# Nanobody substitutions against a DUF4286 family protein

Target, DUF4286 family protein from a Chloroflexota bacterium: MADYILLIQMDIPTELENDFNRLYESEHIPNLLQVDGVHSCTRYRLESSSDDGMARYAAIYEVDAPGIHQTDKWQRQADIECDWMTKIRPNTYNRTFTSFRKI
Starting template, a nanobody (both chains numbered sequentially as shown): EVQLVESGGGLVQAGGSLGLSCSASGLDLSISSSGWYRQAPGKQREFVARIFTVGITMYADTVKGRFTISRDNAKNTVYLQMNSLKPEDTAVYYCSSSNGSDEDYWGQGTLVTVSS

A model of the two together, with the target as the first chain:
């Protein structure tokens, strides 16, 4: 049972948005769903925020632990050589990683 | 070990120009995105400019048209050309680079002082 969410937010240059969205879904999420304790990922685009610095994209992972993105297994899956890793990930910016516990 | 070393900071009169350099070792800037941030005394660090792996550039509104970021892949170095400098540009300028992982790399900073 997933007792946490991991909220990962980031930006990407407009020129890369189509590839960013496609490869996030086709490569990055499938790779991360192989990590034990990662149950799902749903992606969102910013609609509104009271914070002018808020990143335009969010991914919400349902996970078993608050630090799962810092584990060796997560890092190995995130580092699998693919178009996401080589063409998109280096160009992401304004990245934040936030965990929330289910209450 | 990754090291980013800034150079080129100094004292310059308002309206003048200054070029900053950031040399990297242990990290290939041709496959990383790199940027400049600055921090004035008593203020939060703020974004200045970024260059992406594909050469796309981005600037803070406060520096657009005055500052230019560029990269020389053969020298593994990122540059910031600062023109039409204003006293409010006075800050410690930091180089930053990322391959998109959790860890960003930062230099120790170089001081730019713009006198009126």
């Amino acid at each position: 049972m997933a007792d946490y969410i991991l909220l990962i937010q980031m930006d990407i240059p407009t020129e890369l948005e189509n590839d960013f969205n496609r490869l996030y879904e086709s490569e990055h999420i499938p790779n991360l769903l192989q990590v034990d304790g990662v149950h799902s990922c749903t992606r969102y685009r910013l609609e509104s925020s009271s914070d002018d610095g808020m990143a335009r994209y969010a991914a919400i992972y349902e996970v078993d632990a608050p630090g799962i993105h810092q584990t060796d297994k997560w890092q190995r899956q995130a580092d699998i050589e693919c178009d996401w890793m080589t063409k998109i990930r280096p160009n992401t910016y304004n990245r934040t990683f936030t965990s929330f516990r289910k209450i | 070990e990754v090291q980013l070393v800034e150079s080129g900071g100094g004292l310059v009169q308002a309206g003048g120009s200054l070029g900053l350099s950031c040399s990297a070792s242990g990290l290939d800037l041709s496959i990383s995105s790199s940027g400049w941030y600055r921090q004035a005394p008593g203020k939060q660090r703020e974004f200045v400019a970024r260059i992406f792996t594909v050469g796309i550039t981005m600037y803070a509104d406060t520096v657009k048209g005055r500052f230019t970021i560029s990269r020389d892949n053969a020298k593994n170095t990122v540059y910031l050309q600062m023109n039409s400098l204003k006293p409010e540009d006075t800050a410690v300028y930091y180089c930053s680079s990322s391959n998109g992982s959790d860890e960003d790399y930062w230099g120790q900073g170089t001081l730019v002082t713009v006198s009126s």

Everything reported here, structures and outcomes alike, is computed by models; none of it has been measured in an experiment.

## 1. Gly100Ala/Ser101Asp

Q: Two neighbours in CDR3 change: Gly100 gains a methyl group and Ser101 becomes acidic. How does the design compare with the template?

A: Predicted affinity decreases sharply, so the template stays. Gly100 and Ser101 make only slight contacts in the template, mostly with target Arg89 and Arg95. Ala100 now packs against target Met85, while Asp101 finds no steady partner. The binder's unchanged Asp102 gains a salt bridge with target Arg89, but its Arg50 loses its packing on target Tyr93. These contacts don't account for so large a fall.

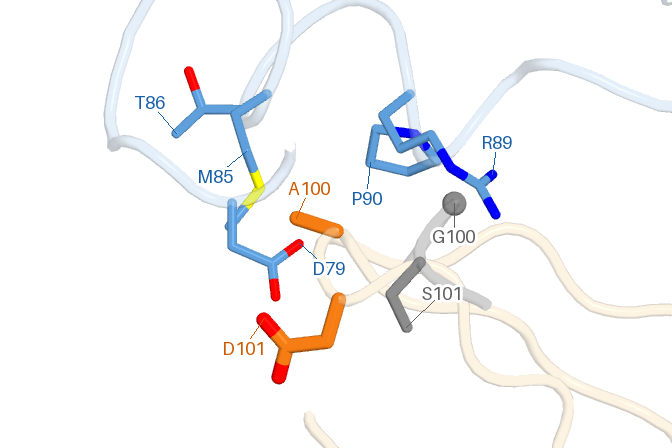
Gly100Ala/Ser101Asp, with the old side chains in gray, the new ones in orange and target residues including Met85, Arg89 and Pro90 in blue. These views use one predicted model apiece and draw its polar contacts as dashes; the text counts only contacts that most of the models share.

## 2. Ile56Asn/Met58Tyr

Q: In CDR2, Ile56 becomes polar Asn and flexible Met58 becomes aromatic Tyr. What follows?

A: A sharp decrease in predicted affinity; the template is kept. There, Ile56 packs on target Pro13 and Glu15, and Met58 on target Tyr93. For the new pair the model settles on no reliable pose, so their contacts are unknown. Polar Asn is probably a poorer partner for Pro13 than Ile, though the two substitutions can't be judged apart.

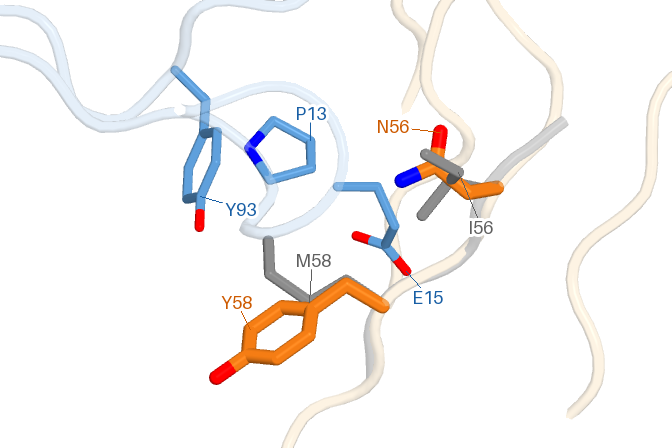
Ile56Asn/Met58Tyr laid onto the template's pose, near target Pro13, Glu15 and Tyr93.

## 3. Gly100Gln/Ser101Glu

Q: The same two CDR3 positions now take longer side chains, one neutral and one acidic. Does predicted affinity move?

A: It stays about the same, and the template is not replaced. Yet the contacts multiply. Gln100 makes a backbone hydrogen bond to target Arg95. Glu101 forms a salt bridge with target Arg89, hydrogen-bonds to target Trp74 and packs on Trp74, Gln75 and Ala78. Nearby, the binder's Ser33, Asp102 and Glu103 also gain contacts. Opposite charge plausibly suits Glu101 to Arg89, but the extra contacts bring no predicted gain.

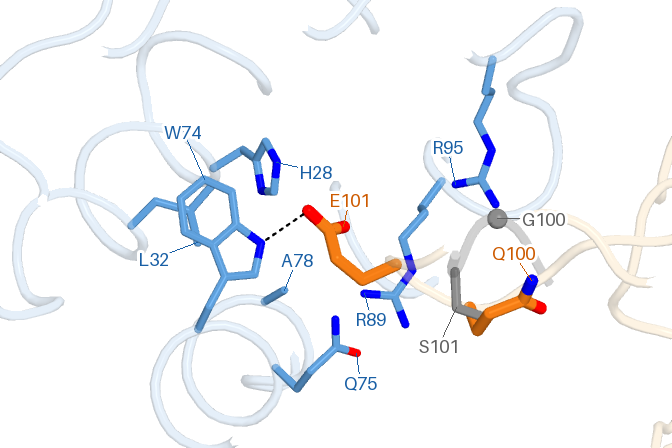
Gly100Gln/Ser101Glu, with target Trp74, Gln75, Ala78, Arg89 and Arg95 among the residues drawn.

## 4. Phe52Asn/Asp104Arg

Q: Phe52 in CDR2 loses its aromatic ring, and Asp104 in CDR3 has its charge reversed. With what result?

A: Predicted affinity decreases sharply, and the template stands. In it, Phe52 packs on target Pro13, Asn91 and Tyr93, while Asp104 forms a salt bridge with target Arg95. No dependable pose emerges for the new design. One likely problem is that Arg104 would bring positive charge towards a positive Arg95; how much each substitution costs is unresolved.

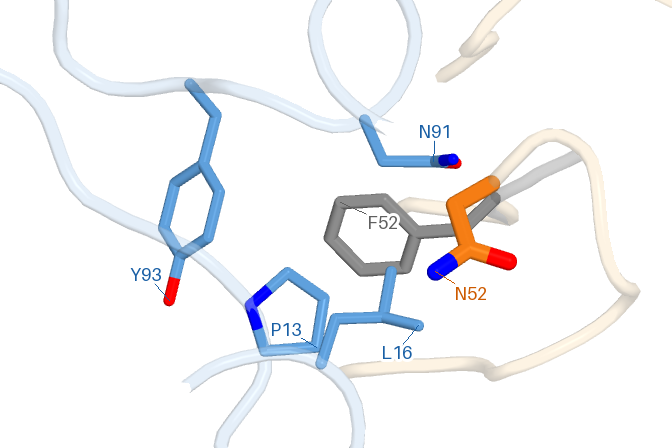
Phe52Asn, laid onto the template's pose, with target Pro13, Leu16, Asn91 and Tyr93.

## 5. Ser98Phe/Asp102Gly

Q: In CDR3, small Ser98 becomes a large aromatic and acidic Asp102 becomes Gly. Better or worse?

A: Predicted affinity increases, and this design becomes the template. Ser98 had hydrogen-bonded to target Arg95; Phe98 instead packs across target Arg89, Pro90 and Arg95. Gly102 gives up Asp102's packing on target Phe97 and has no steady contact. The binder's Ser101 gains a hydrogen bond to target Asp79, while Arg50 loses its packing on Tyr93. The broad aromatic surface of Phe98 may explain the gain, but Gly102 arrives with it and could share the credit.

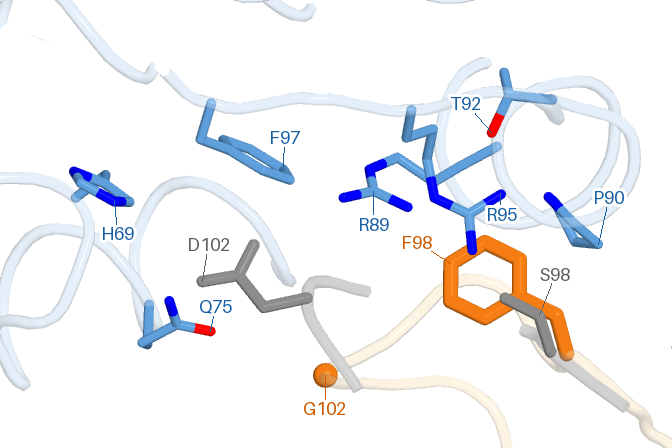
Ser98Phe/Asp102Gly, with target Arg89, Pro90, Arg95 and Phe97 among the residues drawn.

## 6. Phe52His/Ser101Thr

Q: Phe52 is replaced by a smaller, more polar ring, and Ser101 gains a methyl group. Does the new template improve?

A: No: predicted affinity decreases sharply, and the template is retained. The binder is predicted to sit differently on the target. Phe52's packing on Pro13, Asn91 and Tyr93 gives way to slight contact between His52 and target Arg76 and Asp79. Ser101's hydrogen bond to Asp79 also goes, leaving Thr101 lightly touching target His69 and Gln70. His is probably a weaker hydrophobic partner than Phe, but either substitution could have shifted the pose.

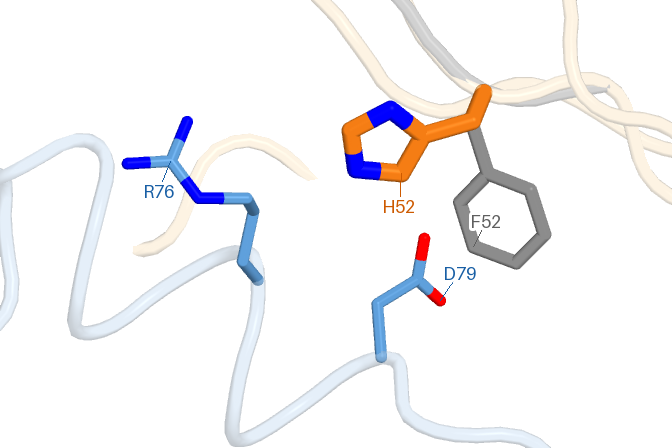
Phe52His, with target Arg76 and Asp79 drawn.

## 7. Thr53Arg/Gly100Pro/Asp104Gly

Q: Thr53 in CDR2 becomes long and positive; in CDR3, Gly100 becomes rigid Pro and Asp104 becomes Gly. What is the effect?

A: This design's predicted affinity falls steeply, leaving the template in place. Thr53 normally hydrogen-bonds to target Asn91 through both backbone and side chain, and packs on it. Gly100 makes a backbone hydrogen bond to target Arg89, and Asp104 a salt bridge with Arg95. The model gives no trustworthy pose for the replacements. Gly104 has no charge with which to keep that salt bridge, a likely part of the loss among three simultaneous changes.

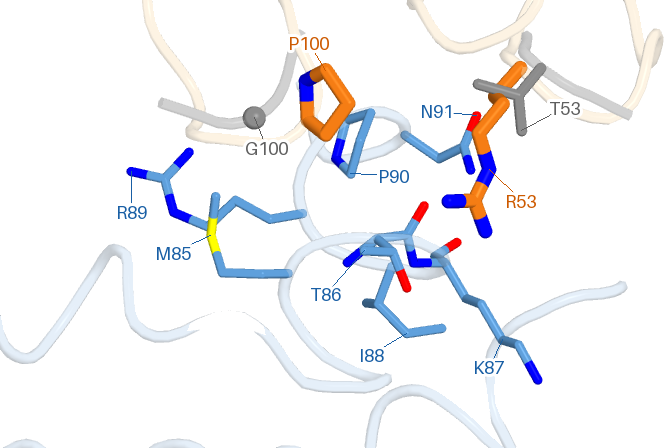
Thr53Arg/Gly100Pro laid onto the template's pose, with target Met85, Arg89, Pro90 and Asn91 among the residues drawn.

## 8. Val54Ile/Ile56Val/Asn99Asp

Q: Two CDR2 residues exchange one aliphatic side chain for another, and Asn99 in CDR3 turns acidic. How does this score against the template?

A: Predicted affinity increases, and the design becomes the template. Val54 had no steady contact, whereas Ile54 packs on target Leu16. Val56 keeps Ile56's packing on target Glu15, and Asp99 touches Pro90 as slightly as Asn99 did. The binder's Arg50 packs on Tyr93 again. Ile54's extra length probably helps it meet hydrophobic Leu16, although the three substitutions were not separated.

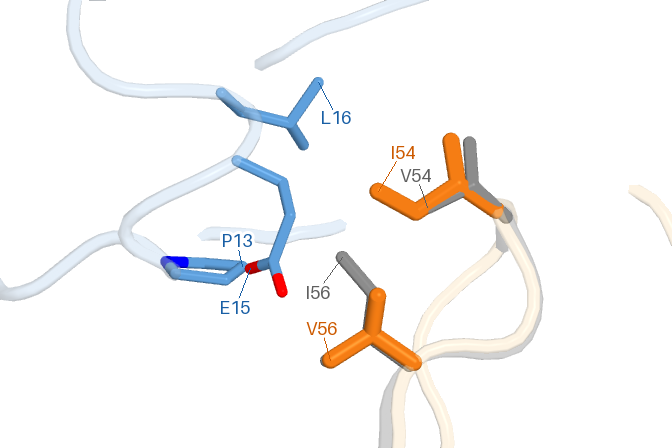
Val54Ile/Ile56Val, with target Pro13, Glu15 and Leu16 drawn.

## 9. Thr53Ile/Met58Ser

Q: In CDR2, Thr53 becomes purely hydrophobic and Met58 becomes small and polar. What does the prediction say?

A: A large decrease in predicted affinity, so the template remains. Ile53 keeps the backbone hydrogen bond to target Asn91 and packs on Pro90 and Asn91, but the side-chain hydrogen bond is gone. Ser58 has no steady contact where Met58 packed on Tyr93. Ser is probably too small to replace that packing; the share owed to each change is unknown.

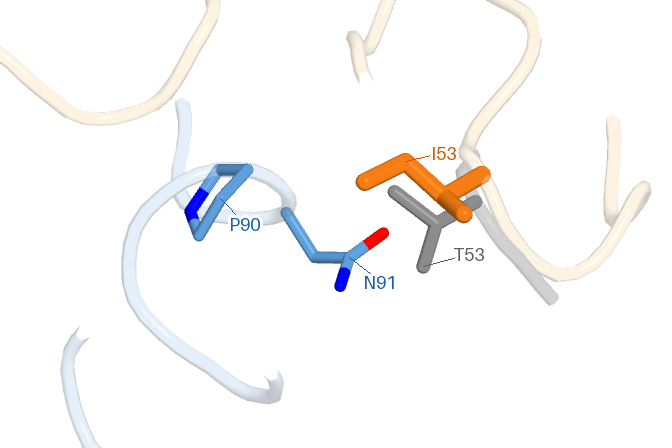
Thr53Ile, with target Pro90 and Asn91 drawn.

## 10. Ser33Gln/Val56His/Ser101Leu

Q: One substitution falls in each CDR: a longer amide at 33, an imidazole ring at 56 and an aliphatic chain at 101. Is the template beaten?

A: It is not; predicted affinity decreases, though less drastically than in the steepest falls. Gln33 keeps Ser33's hydrogen bond to the backbone of target Pro90 and adds one to that of Thr92. His56 still packs on Glu15 and now hydrogen-bonds to it. Leu101 packs on target Asp79 and Met85 but loses Ser101's hydrogen bond to Asp79. An aliphatic side chain is a poor match for that acid, which may outweigh the gains elsewhere.

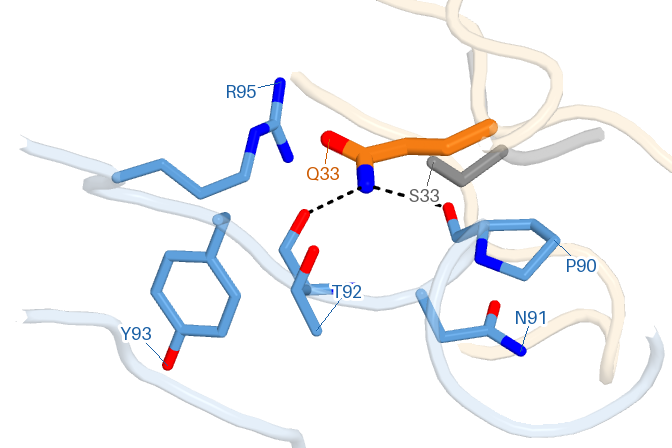
Ser33Gln, with target Pro90, Asn91, Thr92, Tyr93 and Arg95 drawn.

## 11. Phe52Tyr/Gly100Leu

Q: Phe52 gains a hydroxyl group, and Gly100 gains a bulky side chain. What happens?

A: Predicted affinity drops sharply, and the template holds its place. Phe52 packs on target Pro13, Asn91 and Tyr93, while Gly100 lightly touches Met85, Arg89 and Pro90. The new design yields no pose worth interpreting. Leu's bulk may be hard to fit at position 100, but the added hydroxyl at 52 can't be excluded as the cause.

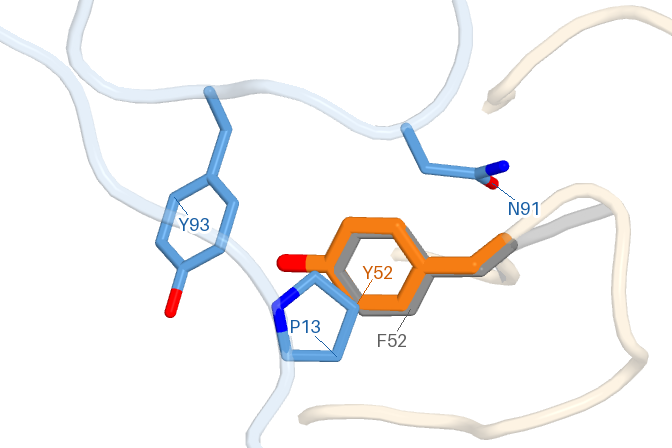
Phe52Tyr laid onto the template's pose, with target Pro13, Asn91 and Tyr93.

## 12. Thr53Phe/Gly100Gln

Q: Thr53 becomes a large aromatic, and Gly100 a longer polar residue. Where does predicted affinity go?

A: It decreases, and the template is unchanged. Phe53 packs on target Pro90 and Asn91 and keeps the backbone hydrogen bond to Asn91, but cannot supply Thr53's side-chain hydrogen bond. Gln100 packs on Met85 and makes a backbone hydrogen bond to Arg89. The binder's Ile54 gains a backbone hydrogen bond to Asn91, while Ser101 loses its bond to Asp79. Lost side-chain hydrogen bonding is a plausible reason for the decline.

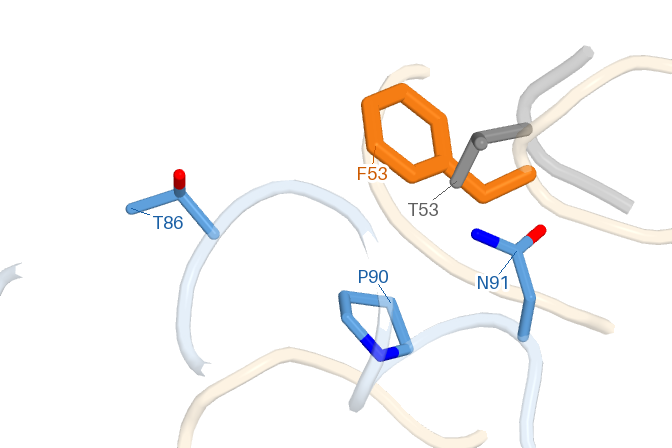
Thr53Phe, with target Thr86, Pro90 and Asn91 drawn.

## 13. Ser33Glu/Arg50Ile/Ser101Ala

Q: Ser33 becomes acidic, Arg50 loses its charge and Ser101 loses its hydroxyl. What is the outcome?

A: Predicted affinity decreases sharply; the template carries on. It has Ser33 hydrogen-bonded to the backbone of Pro90, Arg50 packed on Tyr93 and Ser101 hydrogen-bonded to Asp79. No firm pose is available for the new side chains. Ala101 cannot make Ser101's side-chain hydrogen bond, a probable cost, but not one that can be isolated here.

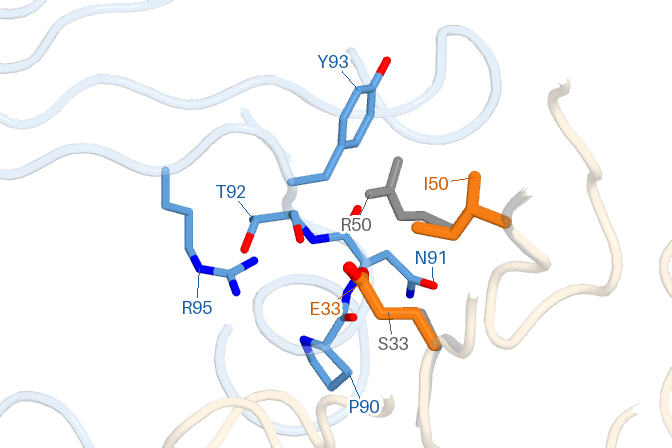
Ser33Glu/Arg50Ile laid onto the template's pose, with target Pro90, Asn91, Thr92, Tyr93 and Arg95.

## 14. Ser32Ala/Gly100Pro

Q: Ser32 in CDR1 loses its hydroxyl, and Gly100 becomes Pro. Does either direction win?

A: Neither; predicted affinity is about the same, and the template is kept. Ala32 touches Pro90 as lightly as Ser32 did. Pro100 packs on target Met85, Thr86 and Pro90 and makes a backbone hydrogen bond to Arg89. Thr53 also packs on Pro90. Ser101 swaps its side-chain hydrogen bond to Asp79 for a backbone one to Arg89, so gains and losses may roughly cancel.

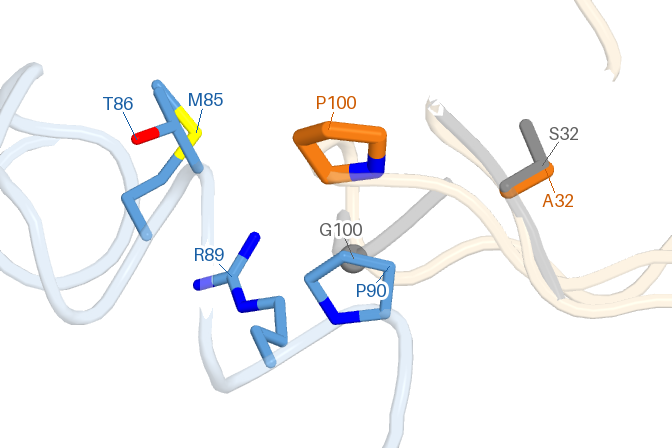
Ser32Ala/Gly100Pro, with target Met85, Thr86, Arg89 and Pro90 drawn.

## 15. Asp28Thr/Gly100Pro

Q: Pro100 appears again, now beside a CDR1 substitution that removes a negative charge. What changes?

A: Very little: predicted affinity stays level, and the template is not replaced. Neither Asp28 nor Thr28 has a steady target contact. Pro100 packs on Met85 and Pro90 and makes a backbone hydrogen bond to Arg89. Ser101 again trades its bond to Asp79 for a backbone one to Arg89, and Thr53 packs on Pro90. As before, the exchange of contacts looks roughly even.

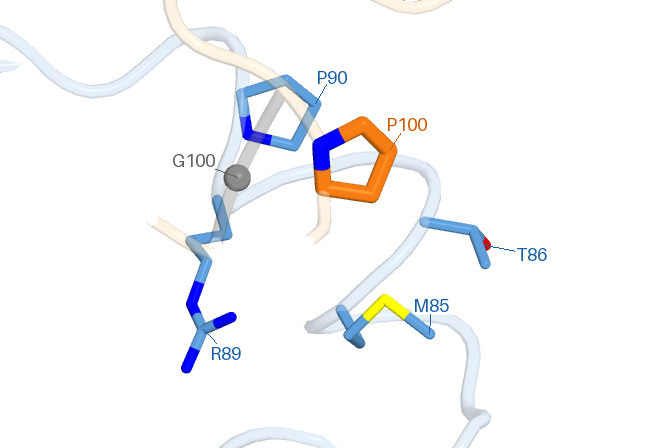
Gly100Pro, with target Met85, Thr86, Arg89 and Pro90 drawn.

## 16. Ser33Asp/Ile54Ser/Phe98Leu

Q: Ser33 becomes acidic, Ile54 becomes small and polar, and Phe98 loses its aromatic ring. How does the design fare?

A: Predicted affinity decreases sharply, and the template survives. Its Ser33 hydrogen-bonds to the backbone of Pro90, Ile54 packs on Leu16, and Phe98 packs on Arg89, Pro90 and Arg95. The replacements have no reliable predicted pose. Small, polar Ser54 is likely a poor partner for Leu16, but any of the three could be responsible.

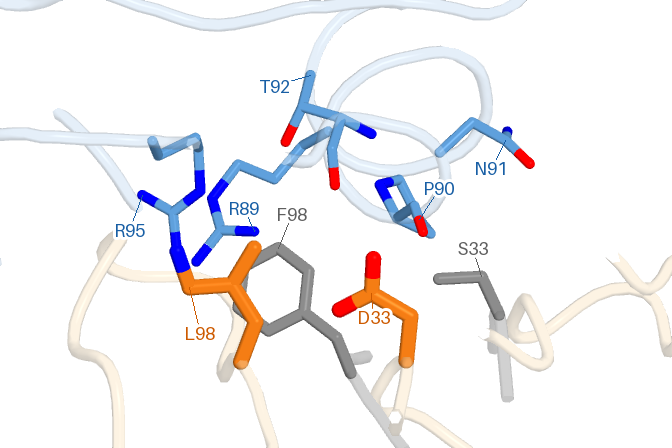
Ser33Asp/Phe98Leu, with target Arg89, Pro90, Asn91, Thr92 and Arg95 drawn.

## The best design and its lessons

The best design is the template set by Val54Ile/Ile56Val/Asn99Asp, which also carries Ser98Phe/Asp102Gly. Its predicted affinity is far above that of the start.

Final sequence: EVQLVESGGGLVQAGGSLGLSCSASGLDLSISSSGWYRQAPGKQREFVARIFTIGVTMYADTVKGRFTISRDNAKNTVYLQMNSLKPEDTAVYYCSSFDGSGEDYWGQGTLVTVSS

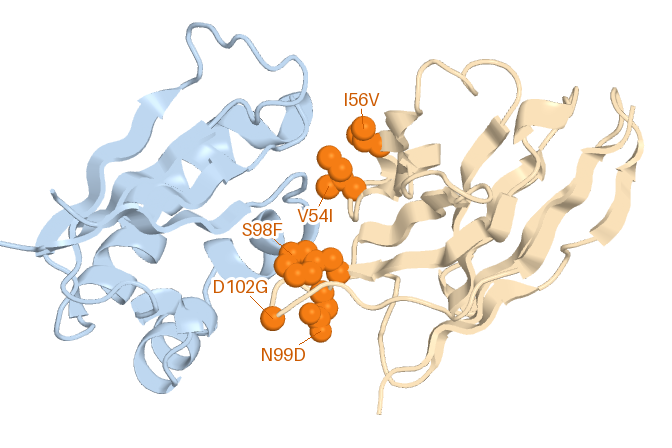
The whole final complex, with the target in pale blue, the binder in pale orange and the side chains that differ from the start as orange spheres.

Q: What does this target want from a binder?

A: The predictions favor an aromatic Phe52 against Pro13, Asn91 and Tyr93; Asn, His and Tyr there all accompany sharp losses. They also favor Phe98 across Arg89, Pro90 and Arg95, and Ile54 against Leu16. Asp104 suits Arg95 by charge, and both designs without an acid there fall sharply. Thr53 pairs with Asn91; Arg, Ile and Phe all coincide with decreases. Ser33 and Ser101 serve as small hydrogen-bonding residues, while Arg50 and Met58 pack on Tyr93. Position 56 accepts Ile or Val beside Glu15.

Position 100 is more forgiving: Pro is nearly neutral in two designs, though bulky Leu appears in a failing one. Best avoided are positive charge facing Arg95, polar replacements for the hydrophobic contacts, and the assumption that more contacts mean higher predicted affinity. Since every design combines substitutions, these remain leanings about single positions, not proofs.